Nanobody variants against a DUF3237 protein

The target is a DUF3237 domain-containing protein from Sphingomonadales.

Target sequence: MTPFGQPPLFSLRVLVEAPAALDPASGGPVRLVRITGGTVSGGLSGAILPGGTDWQELGPDGAIGIEARYLLELDSGARVELQSRGLRGAGASGFWSSIWLRTADSAHAALNQAQYLGLGRKLDDCVAIDVFALPQL

Starting nanobody, numbered sequentially rather than by an antibody scheme: EVQLVESGGGLVQPGGSLRLSCAASGRTSSKFSMGWFRQAPGQEREFVALIYRFDGRTDYSDSAKGRFTISRDNAKNTVYLQMNSLKPEDTGVYFCAAGELSYGTFEYWGQGTQVTVSS

Predicted starting complex, target first:
């Protein structure tokens, strides 16, 4: 999919556990989704390290706030931190997020200098995210 | 230095086919993600197709999907665009592009090859 007239730079399949809510009876207002692994493909290639989280906030109008942070480990061994802040509107089939990437690896230093958007969808077995770079100004 | 040279453009009737080639210098086709863009007169350059560096996955614009196929031959350091069921709106200059991770743009571009679809 090319929603901005451009392809994603890379894609993620994020493996997650079922949410653990602050109030189990209501399922909200905040819940933790643990990230257990996954894959990176496309312009980057590698795996998602376990141990990341998505702290979700359930709004009174049905919107879900997303605040995720996790590490990618590329095939070279380079690591990339991903932070994602997004929103899934009530009844929406997917979500948008602002994505920030950071790495200490000099071969991927361009990731520290750009801004990204994620287009995410919940699938049966993962969260699929396409990551798009925003043009430099 | 990376050099990209497109070929295979020409005049074709609607419904026809063309195969574009992009000959690259060095190991470009295995080192970079590679794509095709096109530009009609008075229009912005638009994305057509991409083949990713690491996994060979492909992406297409909505207008190209189902009609165009991008492929790569790393031994020849060449990327192809097979264009079928061509329409007059496919007319334009087709550019080959190559790059790693960049700011939403490709680092290297060819000179372009003209494709004209008309009766």
């Amino acid at each position: 999919m090319t929603p901005f007239g451009q392809p994603p730079l890379f894609s993620l399949r994020v493996l997650v556990e079922a949410p653990a809510a602050l109030d189990p009876a209501s399922g909200g207002p905040v819940r933790l989704v643990r990230i257990t692994g996954g894959t990176v493909s496309g312009g980057l290639s590698g795996a998602i390290l376990p141990g990341g989280t998505d702290w979700q906030e359930l709004g009174p109008d049905g919107a879900i706030g997303i605040e995720a942070r996790y590490l990618l480990e590329l095939d070279s061994g380079a690591r990339v931190e991903l932070q994602s802040r997004g929103l899934r509107g009530a009844g929406a089939s997917g979500f948008w997020s602002s994505i920030w990437l950071r790495t200490a690896d000099s071969a991927h230093a361009a990731l520290n200098q750009a801004q990204y958007l994620g287009l995410g969808r919940k699938l049966d077995d993962c969260v699929a995210i396409d990551v798009f770079a925003l043009p430099q100004l | 230095e990376v050099q990209l040279v497109e070929s295979g453009g020409g005049l074709v009737q609607p419904g026809g086919s063309l195969r574009l080639s992009c000959a690259a210098s060095g190991r470009t086709s295995s080192k970079f993600s590679m794509g095709w863009f096109r530009q009609a007169p008075g229009q912005e350059r638009e994305f057509v197709a991409l083949i990713y560096r690491f996994d060979g996955r492909t992406d297409y614009s909505d207008s190209a999907k189902g009609r165009f196929t991008i492929s790569r031959d790393n031994a020849k350091n060449t990327v192809y665009l097979q264009m079928n069921s061509l329409k007059p709106e496919d007319t334009g200059v087709y550019f080959c592009a190559a790059g790693e991770l960049s700011y939403g743009t490709f680092e290297y571009w060819g000179q372009g090859t003209q494709v004209t679809v008309s009766s």

All structures and binding outcomes here are computational predictions, and none has been measured.

Q: What happens with Tyr52→Asp in the binder's CDR2 and Ser102→Gly in its CDR3?

A: The pair is predicted to impair binding severely. Tyr52 hydrogen-bonds to the backbone of target Pro8 and lies against target Gly42, while Ser102 only grazes the target. The variant has no reliable bound structure, so its contacts are unknown. Trading an aromatic ring for a short, charged group may be the problem, though glycine could also loosen CDR3. The starting design stays.

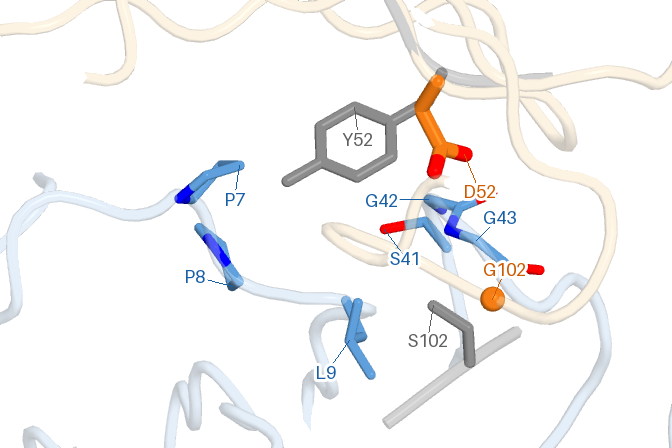
Tyr52→Asp and Ser102→Gly near target Pro8, Leu9 and Gly42, with old side chains gray, new ones orange and target residues blue. The close-ups each come from a single predicted structure, whose polar contacts are dashed; the text goes by what most predictions agree on, which may be fewer bonds.

Q: What does Ser102→Val do on its own?

A: It is expected to help. Where serine brushes target Leu9 and Ala133, valine settles against target Ala110 and Leu111, and its backbone hydrogen-bonds to target Tyr116. A small nonpolar side chain plausibly suits these hydrophobic neighbours better than a hydroxyl does. This variant becomes the best design so far.

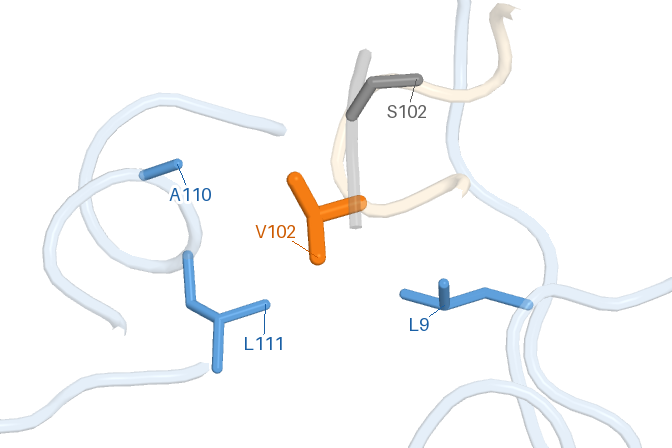
Ser102→Val beside target Leu9, Ala110 and Leu111.

Q: How does the design respond to Tyr52→Lys with Val102→Trp?

A: These edits are predicted to be strongly deleterious. Beforehand, Tyr52 touches target Pro8, Gly42 and Gly43, and Val102 meets the target helix at Ala110 and Leu111. Afterwards, the binder cannot be placed with confidence. Lysine lacks tyrosine's flat face and tryptophan may be too bulky at 102, but their effects cannot be separated. Neither is kept.

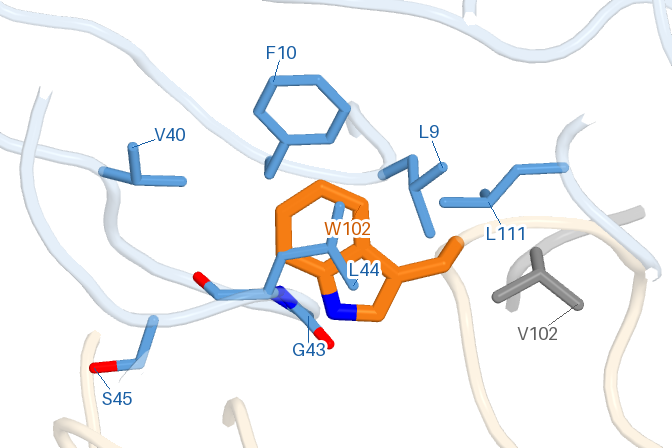
Val102→Trp among target Leu9, Gly43, Leu44 and Leu111.

Q: What about Asp59→Trp in CDR2 together with Leu101→Tyr in CDR3?

A: This variant is predicted to improve binding. Both old side chains make only glancing contact. Trp59 rests against target Pro7, Pro8 and Asp130, while Tyr101 contacts target Pro7 and Leu9 and hydrogen-bonds to the Pro7 backbone. Aromatic faces stack well on proline rings, which may explain the gain, although neither edit can take the credit alone.

Elsewhere, binder Arg53 gains a hydrogen bond to the target Gly43 backbone, and Val102 exchanges target Leu111 for Gly43 and Leu44. Binder Phe47 loses contact with target Thr2, and Asp55 loses its bond to target Gly42. Both edits join Val102 in the best design so far.

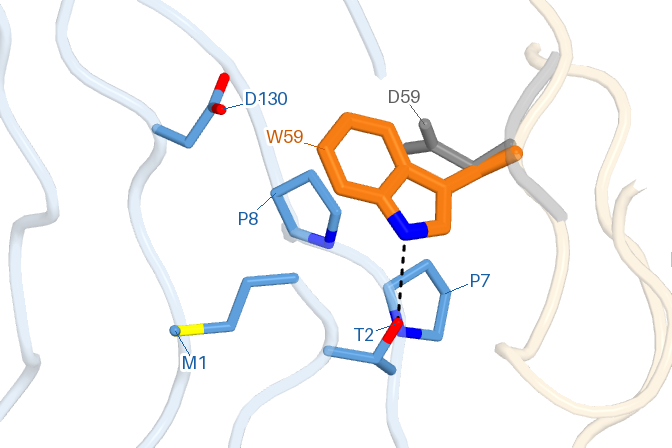
Asp59→Trp with target Pro7, Pro8 and Asp130.

Q: What follows from Leu50→Phe in CDR2 plus Tyr101→Ile?

A: Together they are expected to hurt badly. Phe50 touches target Pro7, as leucine does. Ile101 still reaches target Pro7 and Leu9 but has no hydroxyl for the backbone hydrogen bond. CDR2 contacts also rearrange: among other changes, Asp55 regains its bond to target Gly42, Arg53 loses its bond to target Gly43, and Phe54 leaves target Leu44 and Ser45. Either edit could contribute, and both are dropped.

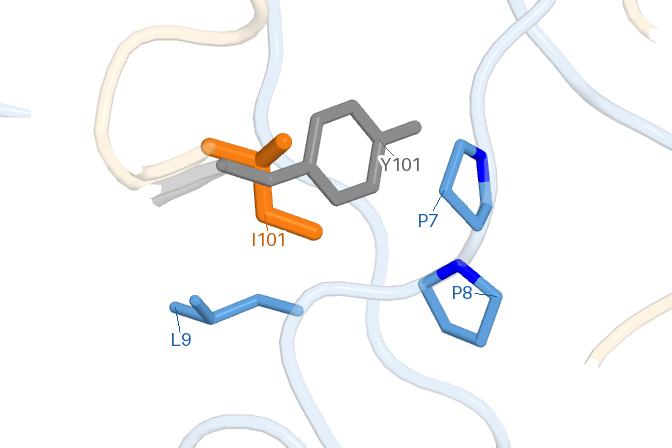
Tyr101→Ile beside target Pro7, Pro8 and Leu9.

Q: How do Tyr101→Asn and Gly104→Lys, both in CDR3, fare?

A: They are predicted to be very harmful, and no dependable binding arrangement emerges. Asparagine is polar and probably too short to replace the tyrosine ring against target Pro7 and Leu9. Gly104 sits just within reach of target Gln6 and Leu9, where a long, charged chain may not fit. The best design so far is unchanged.

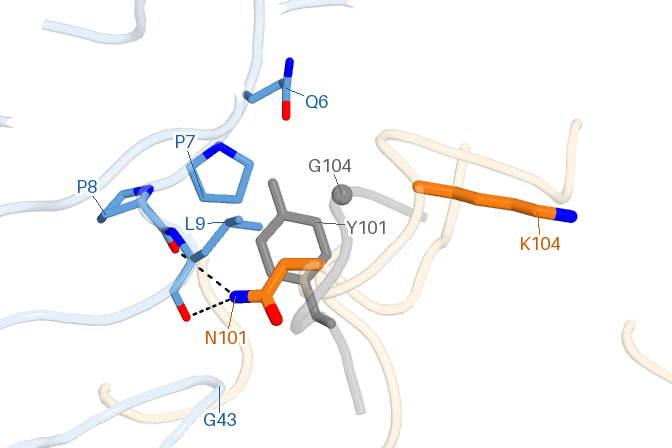
Tyr101→Asn and Gly104→Lys near target Gln6, Pro7 and Leu9.

Q: What if Arg57→Gly in CDR2 accompanies Tyr101→Trp?

A: The combination is predicted to be roughly neutral. Glycine gives up Arg57's hydrogen bond to target Ser11 and makes no lasting contact, and binder Arg53 loses its bond to target Gly43. Trp101 lies along target Gln6, Pro7 and Leu9, hydrogen-bonding to the backbone of Pro8 instead of Pro7. Either both edits matter little or they offset each other. Neither is carried forward.

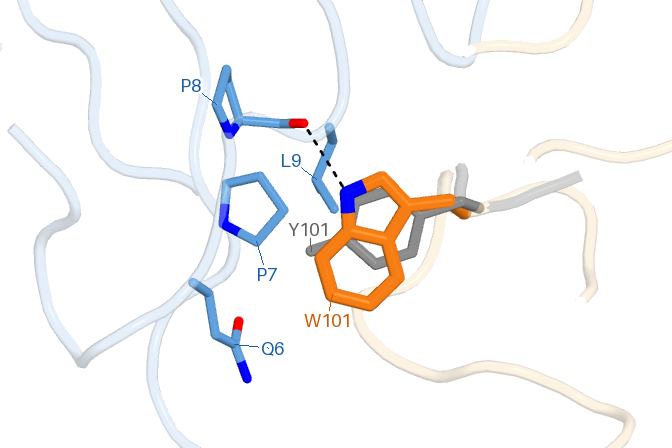
Tyr101→Trp alongside target Gln6, Pro7, Pro8 and Leu9.

Q: What does Leu50→Phe do by itself?

A: It is predicted to impair binding. Either side chain touches target Pro7. With phenylalanine, binder Val102 loses target Gly43 and Leu44, while binder Phe47, Asp55 and Gly104 gain contacts with target Thr2, Gly42 and Gln6, respectively. This mixed exchange does not clearly explain the result, though the larger ring may disturb the surrounding fit. Leu50 stays.

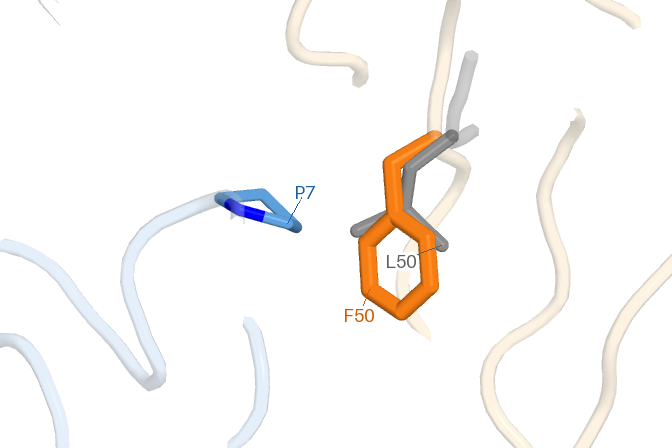
Leu50→Phe next to target Pro7.

Q: And Tyr101→Leu combined with Gly104→Glu?

A: These edits are expected to hurt greatly, leaving the binder's position uncertain. Leucine cannot make tyrosine's hydrogen bond to the target Pro7 backbone. However, the starting design has a modelled interface with Leu101, so a bulky, charged glutamate near target Gln6 and Leu9 may share the blame. Both edits are discarded.

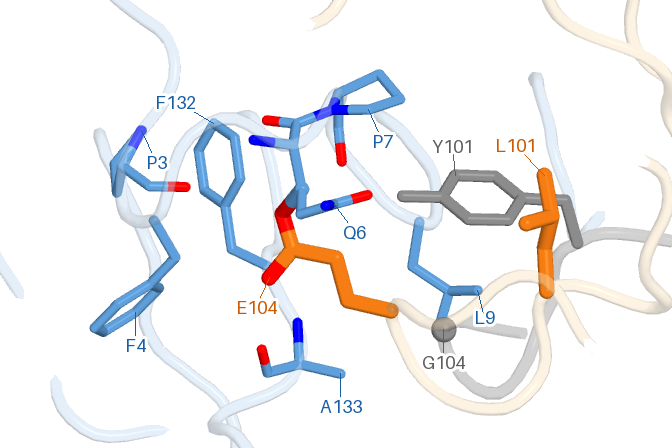
Tyr101→Leu and Gly104→Glu near target Gln6, Pro7, Leu9 and Ala133.

Q: How does Tyr101→Trp behave with Arg57 left in place?

A: It is predicted to be harmless, with no clear gain. Tryptophan again covers target Gln6, Pro7 and Leu9 and bonds to the Pro8 backbone, and binder Tyr52 adds contact with target Pro8. Tyrosine and tryptophan each combine a ring with a hydrogen-bond donor, which may be why either serves. The similar outcome with Gly57 suggests that Arg57 contributes little at this stage. Tyr101 is retained.

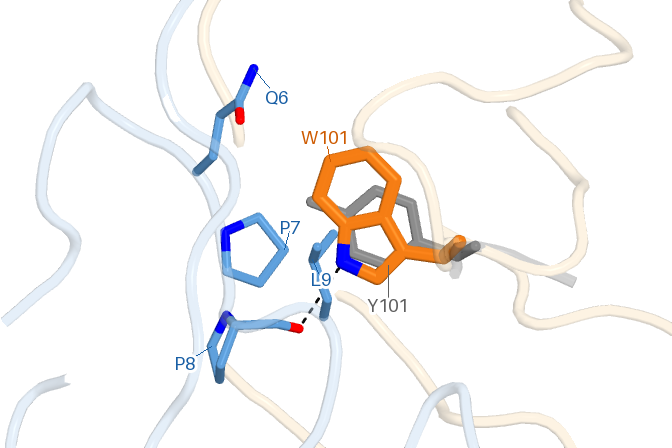
Tyr101→Trp with the target stretch from Gln6 to Leu9.

Q: What comes of Tyr52→Trp and Phe54→Asn in CDR2?

A: The pair is predicted to be beneficial. Trp52 gives up tyrosine's hydrogen bond to the target Pro8 backbone but spreads across target Pro8, Phe10, Ser11, Ser41 and Gly42. Position 54 leaves target Leu44 and Ser45, and its new amide instead touches target Gly42 and bonds to its backbone. Binder Phe47 regains target Thr2, while Val102 loses target Leu44.

The broader ring seems to bridge neighbouring stretches of the target, and a small amide is a reasonable partner for the accessible backbone of a glycine. Both edits enter the best design so far.

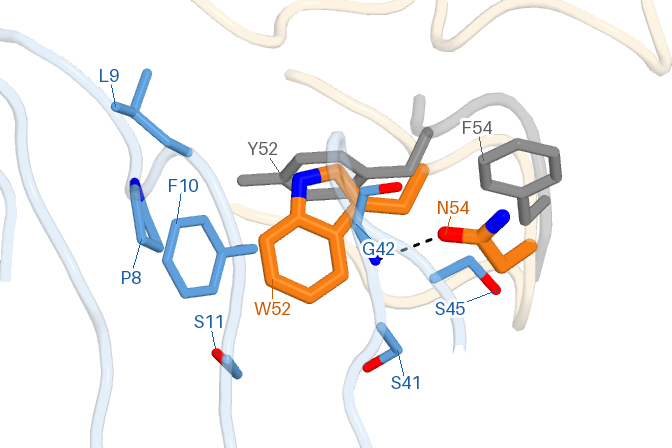
Tyr52→Trp and Phe54→Asn among target Pro8, Phe10, Ser11, Gly42 and Ser45.

Q: What is the effect of Arg57→His with Tyr103→Pro in CDR3?

A: It is predicted to be highly deleterious. In the best design so far, Arg57 forms a salt bridge with target Asp130, while Tyr103 hydrogen-bonds to the target Ala107 backbone and leans on the helix at Ala110 and Leu111. The variant yields no trustworthy complex. Histidine is shorter than arginine and mostly uncharged, and proline removes the aromatic ring while constraining the loop, so either could be responsible. Neither is adopted.

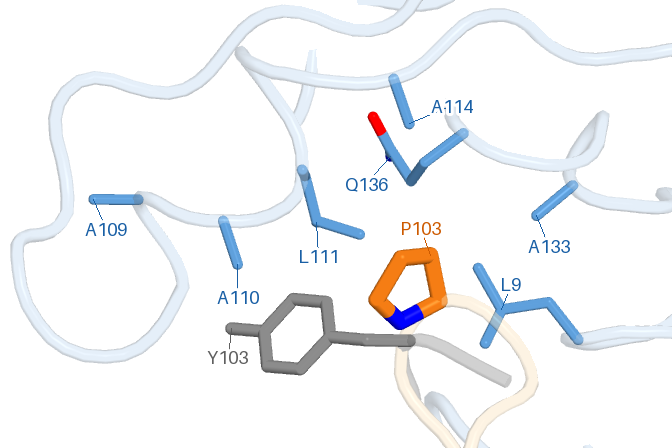
Tyr103→Pro near target Ala109, Ala110 and Leu111.

Q: How do Leu50→Phe and Tyr101→Ile fare now that Trp52 and Asn54 are present?

A: Once more they are predicted to impair binding severely. Phe50 still meets target Pro7, but Ile101 keeps only target Leu9, losing both the contact and the hydrogen bond with Pro7. The binder shifts, and Trp52 moves away from target Phe10, Ser11 and Ser41 toward Pro7 and Leu9. This suggests that the residues around target Pro7 help position the rest of the interface. The edits are set aside.

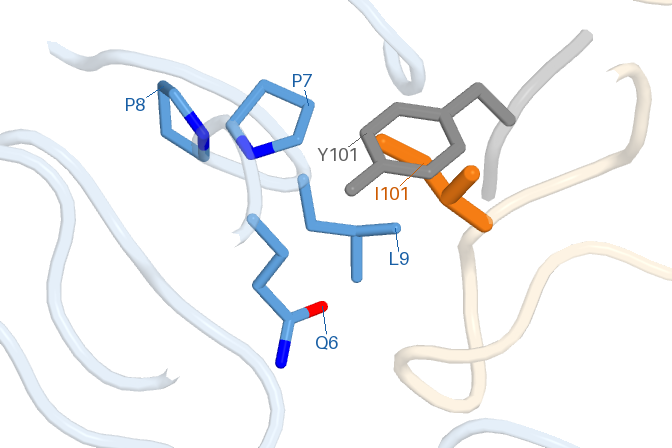
Tyr101→Ile with target Gln6, Pro7, Pro8 and Leu9.

Q: What happens when Tyr101→Ser is the only edit?

A: It is expected to hurt sharply, and the variant cannot be reliably positioned on the target. Serine keeps a hydroxyl, but is probably too short to reach the target Pro7 backbone or cover Pro7 and Leu9. With no other edit involved, the predicted loss traces to position 101, which remains tyrosine.

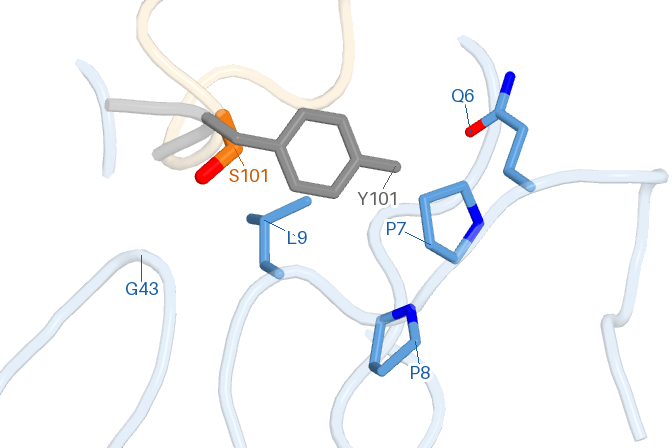
Tyr101→Ser near target Pro7, Pro8 and Leu9.

Q: What does Trp52→Tyr do while Asn54 remains?

A: This reversal is predicted to be harmful. Tyrosine recovers its bond to the target Pro8 backbone and touches target Gly42, but no longer covers target Phe10, Ser11 and Ser41. Binder Asn54 also loses its close fit against Gly42. Broad coverage appears to be worth more here than the hydrogen bond. Trp52 is kept on its own merits, while Asn54's separate contribution remains unknown.

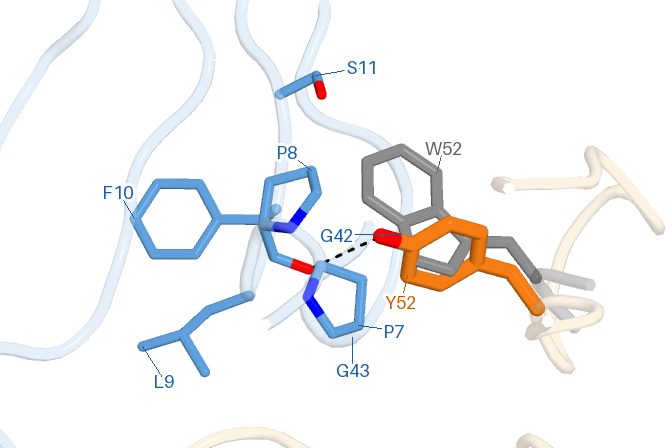
Trp52→Tyr beside target Pro8, Phe10, Ser11 and Gly42.

Q: What about Tyr101→Phe with Gly104→Ala?

A: The two edits are predicted to impair binding. Phe101 preserves the ring contacts with target Pro7 and Leu9 but lacks the backbone hydrogen bond. Ala104, like glycine, only skims target Gln6 and Leu9, now with Ala133 as well, and binder Arg57 gains a bond to target Ser11. The missing hydroxyl is a plausible cause, though alanine could also restrict the loop. Neither edit is retained.

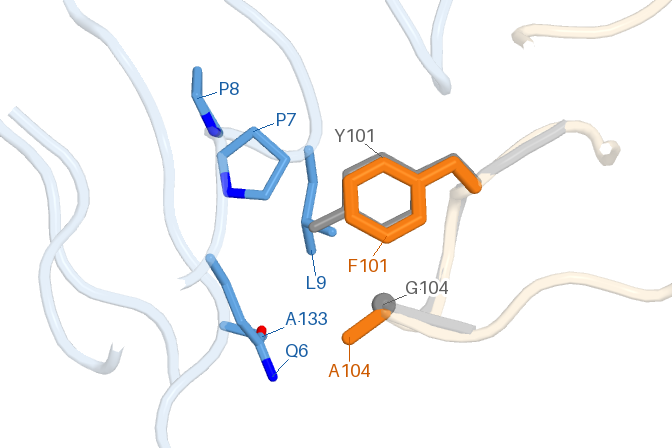
Tyr101→Phe and Gly104→Ala near target Gln6, Pro7, Leu9 and Ala133.

Q: What results from Lys31→Thr in CDR1 together with Trp52→Tyr?

A: This variant is expected to hurt. Neither lysine nor threonine at 31 makes persistent contact with the target. Tyr52 again bonds to the target Pro8 backbone while giving up target Phe10, Ser11 and Ser41. The outcome resembles that of Trp52→Tyr alone, so the smaller ring probably accounts for it. Both edits are left out.

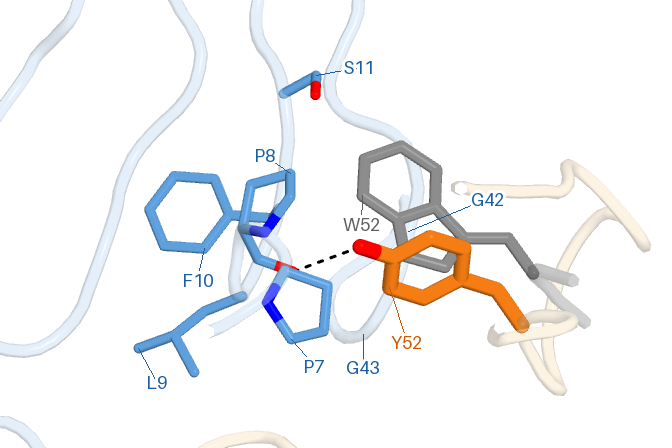
Trp52→Tyr with target Pro8, Phe10, Ser11 and Gly42.

The best design overall carries Tyr52→Trp, Phe54→Asn, Asp59→Trp, Leu101→Tyr and Ser102→Val. It is predicted to bind far better than the starting nanobody, and its interface is modelled with confidence.

Final sequence: EVQLVESGGGLVQPGGSLRLSCAASGRTSSKFSMGWFRQAPGQEREFVALIWRNDGRTWYSDSAKGRFTISRDNAKNTVYLQMNSLKPEDTGVYFCAAGEYVYGTFEYWGQGTQVTVSS

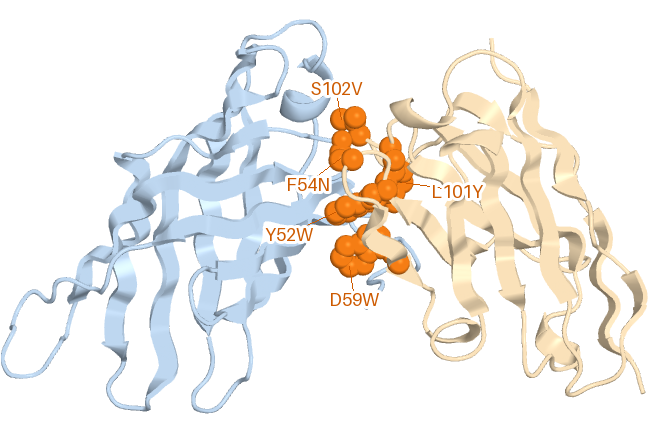
The whole final complex, with the target pale blue, the binder pale orange and the side chains that differ from the start as orange spheres.

Against this target, the predictions favor aromatic side chains around the stretch from Pro7 to Ser11. Binder position 101 does best with a ring that can also donate a hydrogen bond to the target backbone, either tyrosine or tryptophan. Position 52 favors tryptophan, which reaches from that stretch across to target Ser41 and Gly42. Trp59 against the target prolines and Asn54 at the Gly42 backbone belong to favorable pairs of edits, though neither is tested alone. At 102, small, nonpolar valine is preferred to serine.

Around this core, binder Leu50 and framework Phe47 meet target Pro7, Arg53 and Asp55 hydrogen-bond to target Gly43 and Ser41, Arg57 pairs with target Asp130, and Tyr103 rests on the target helix.

The predictions argue against phenylalanine at 50 and serine at 101. With less certainty, because the edits come in pairs, they also disfavor other side chains at 101 that lack the ring or the donor, charged residues at 52, glycine or tryptophan at 102, replacements for Gly104, and His57 combined with Pro103.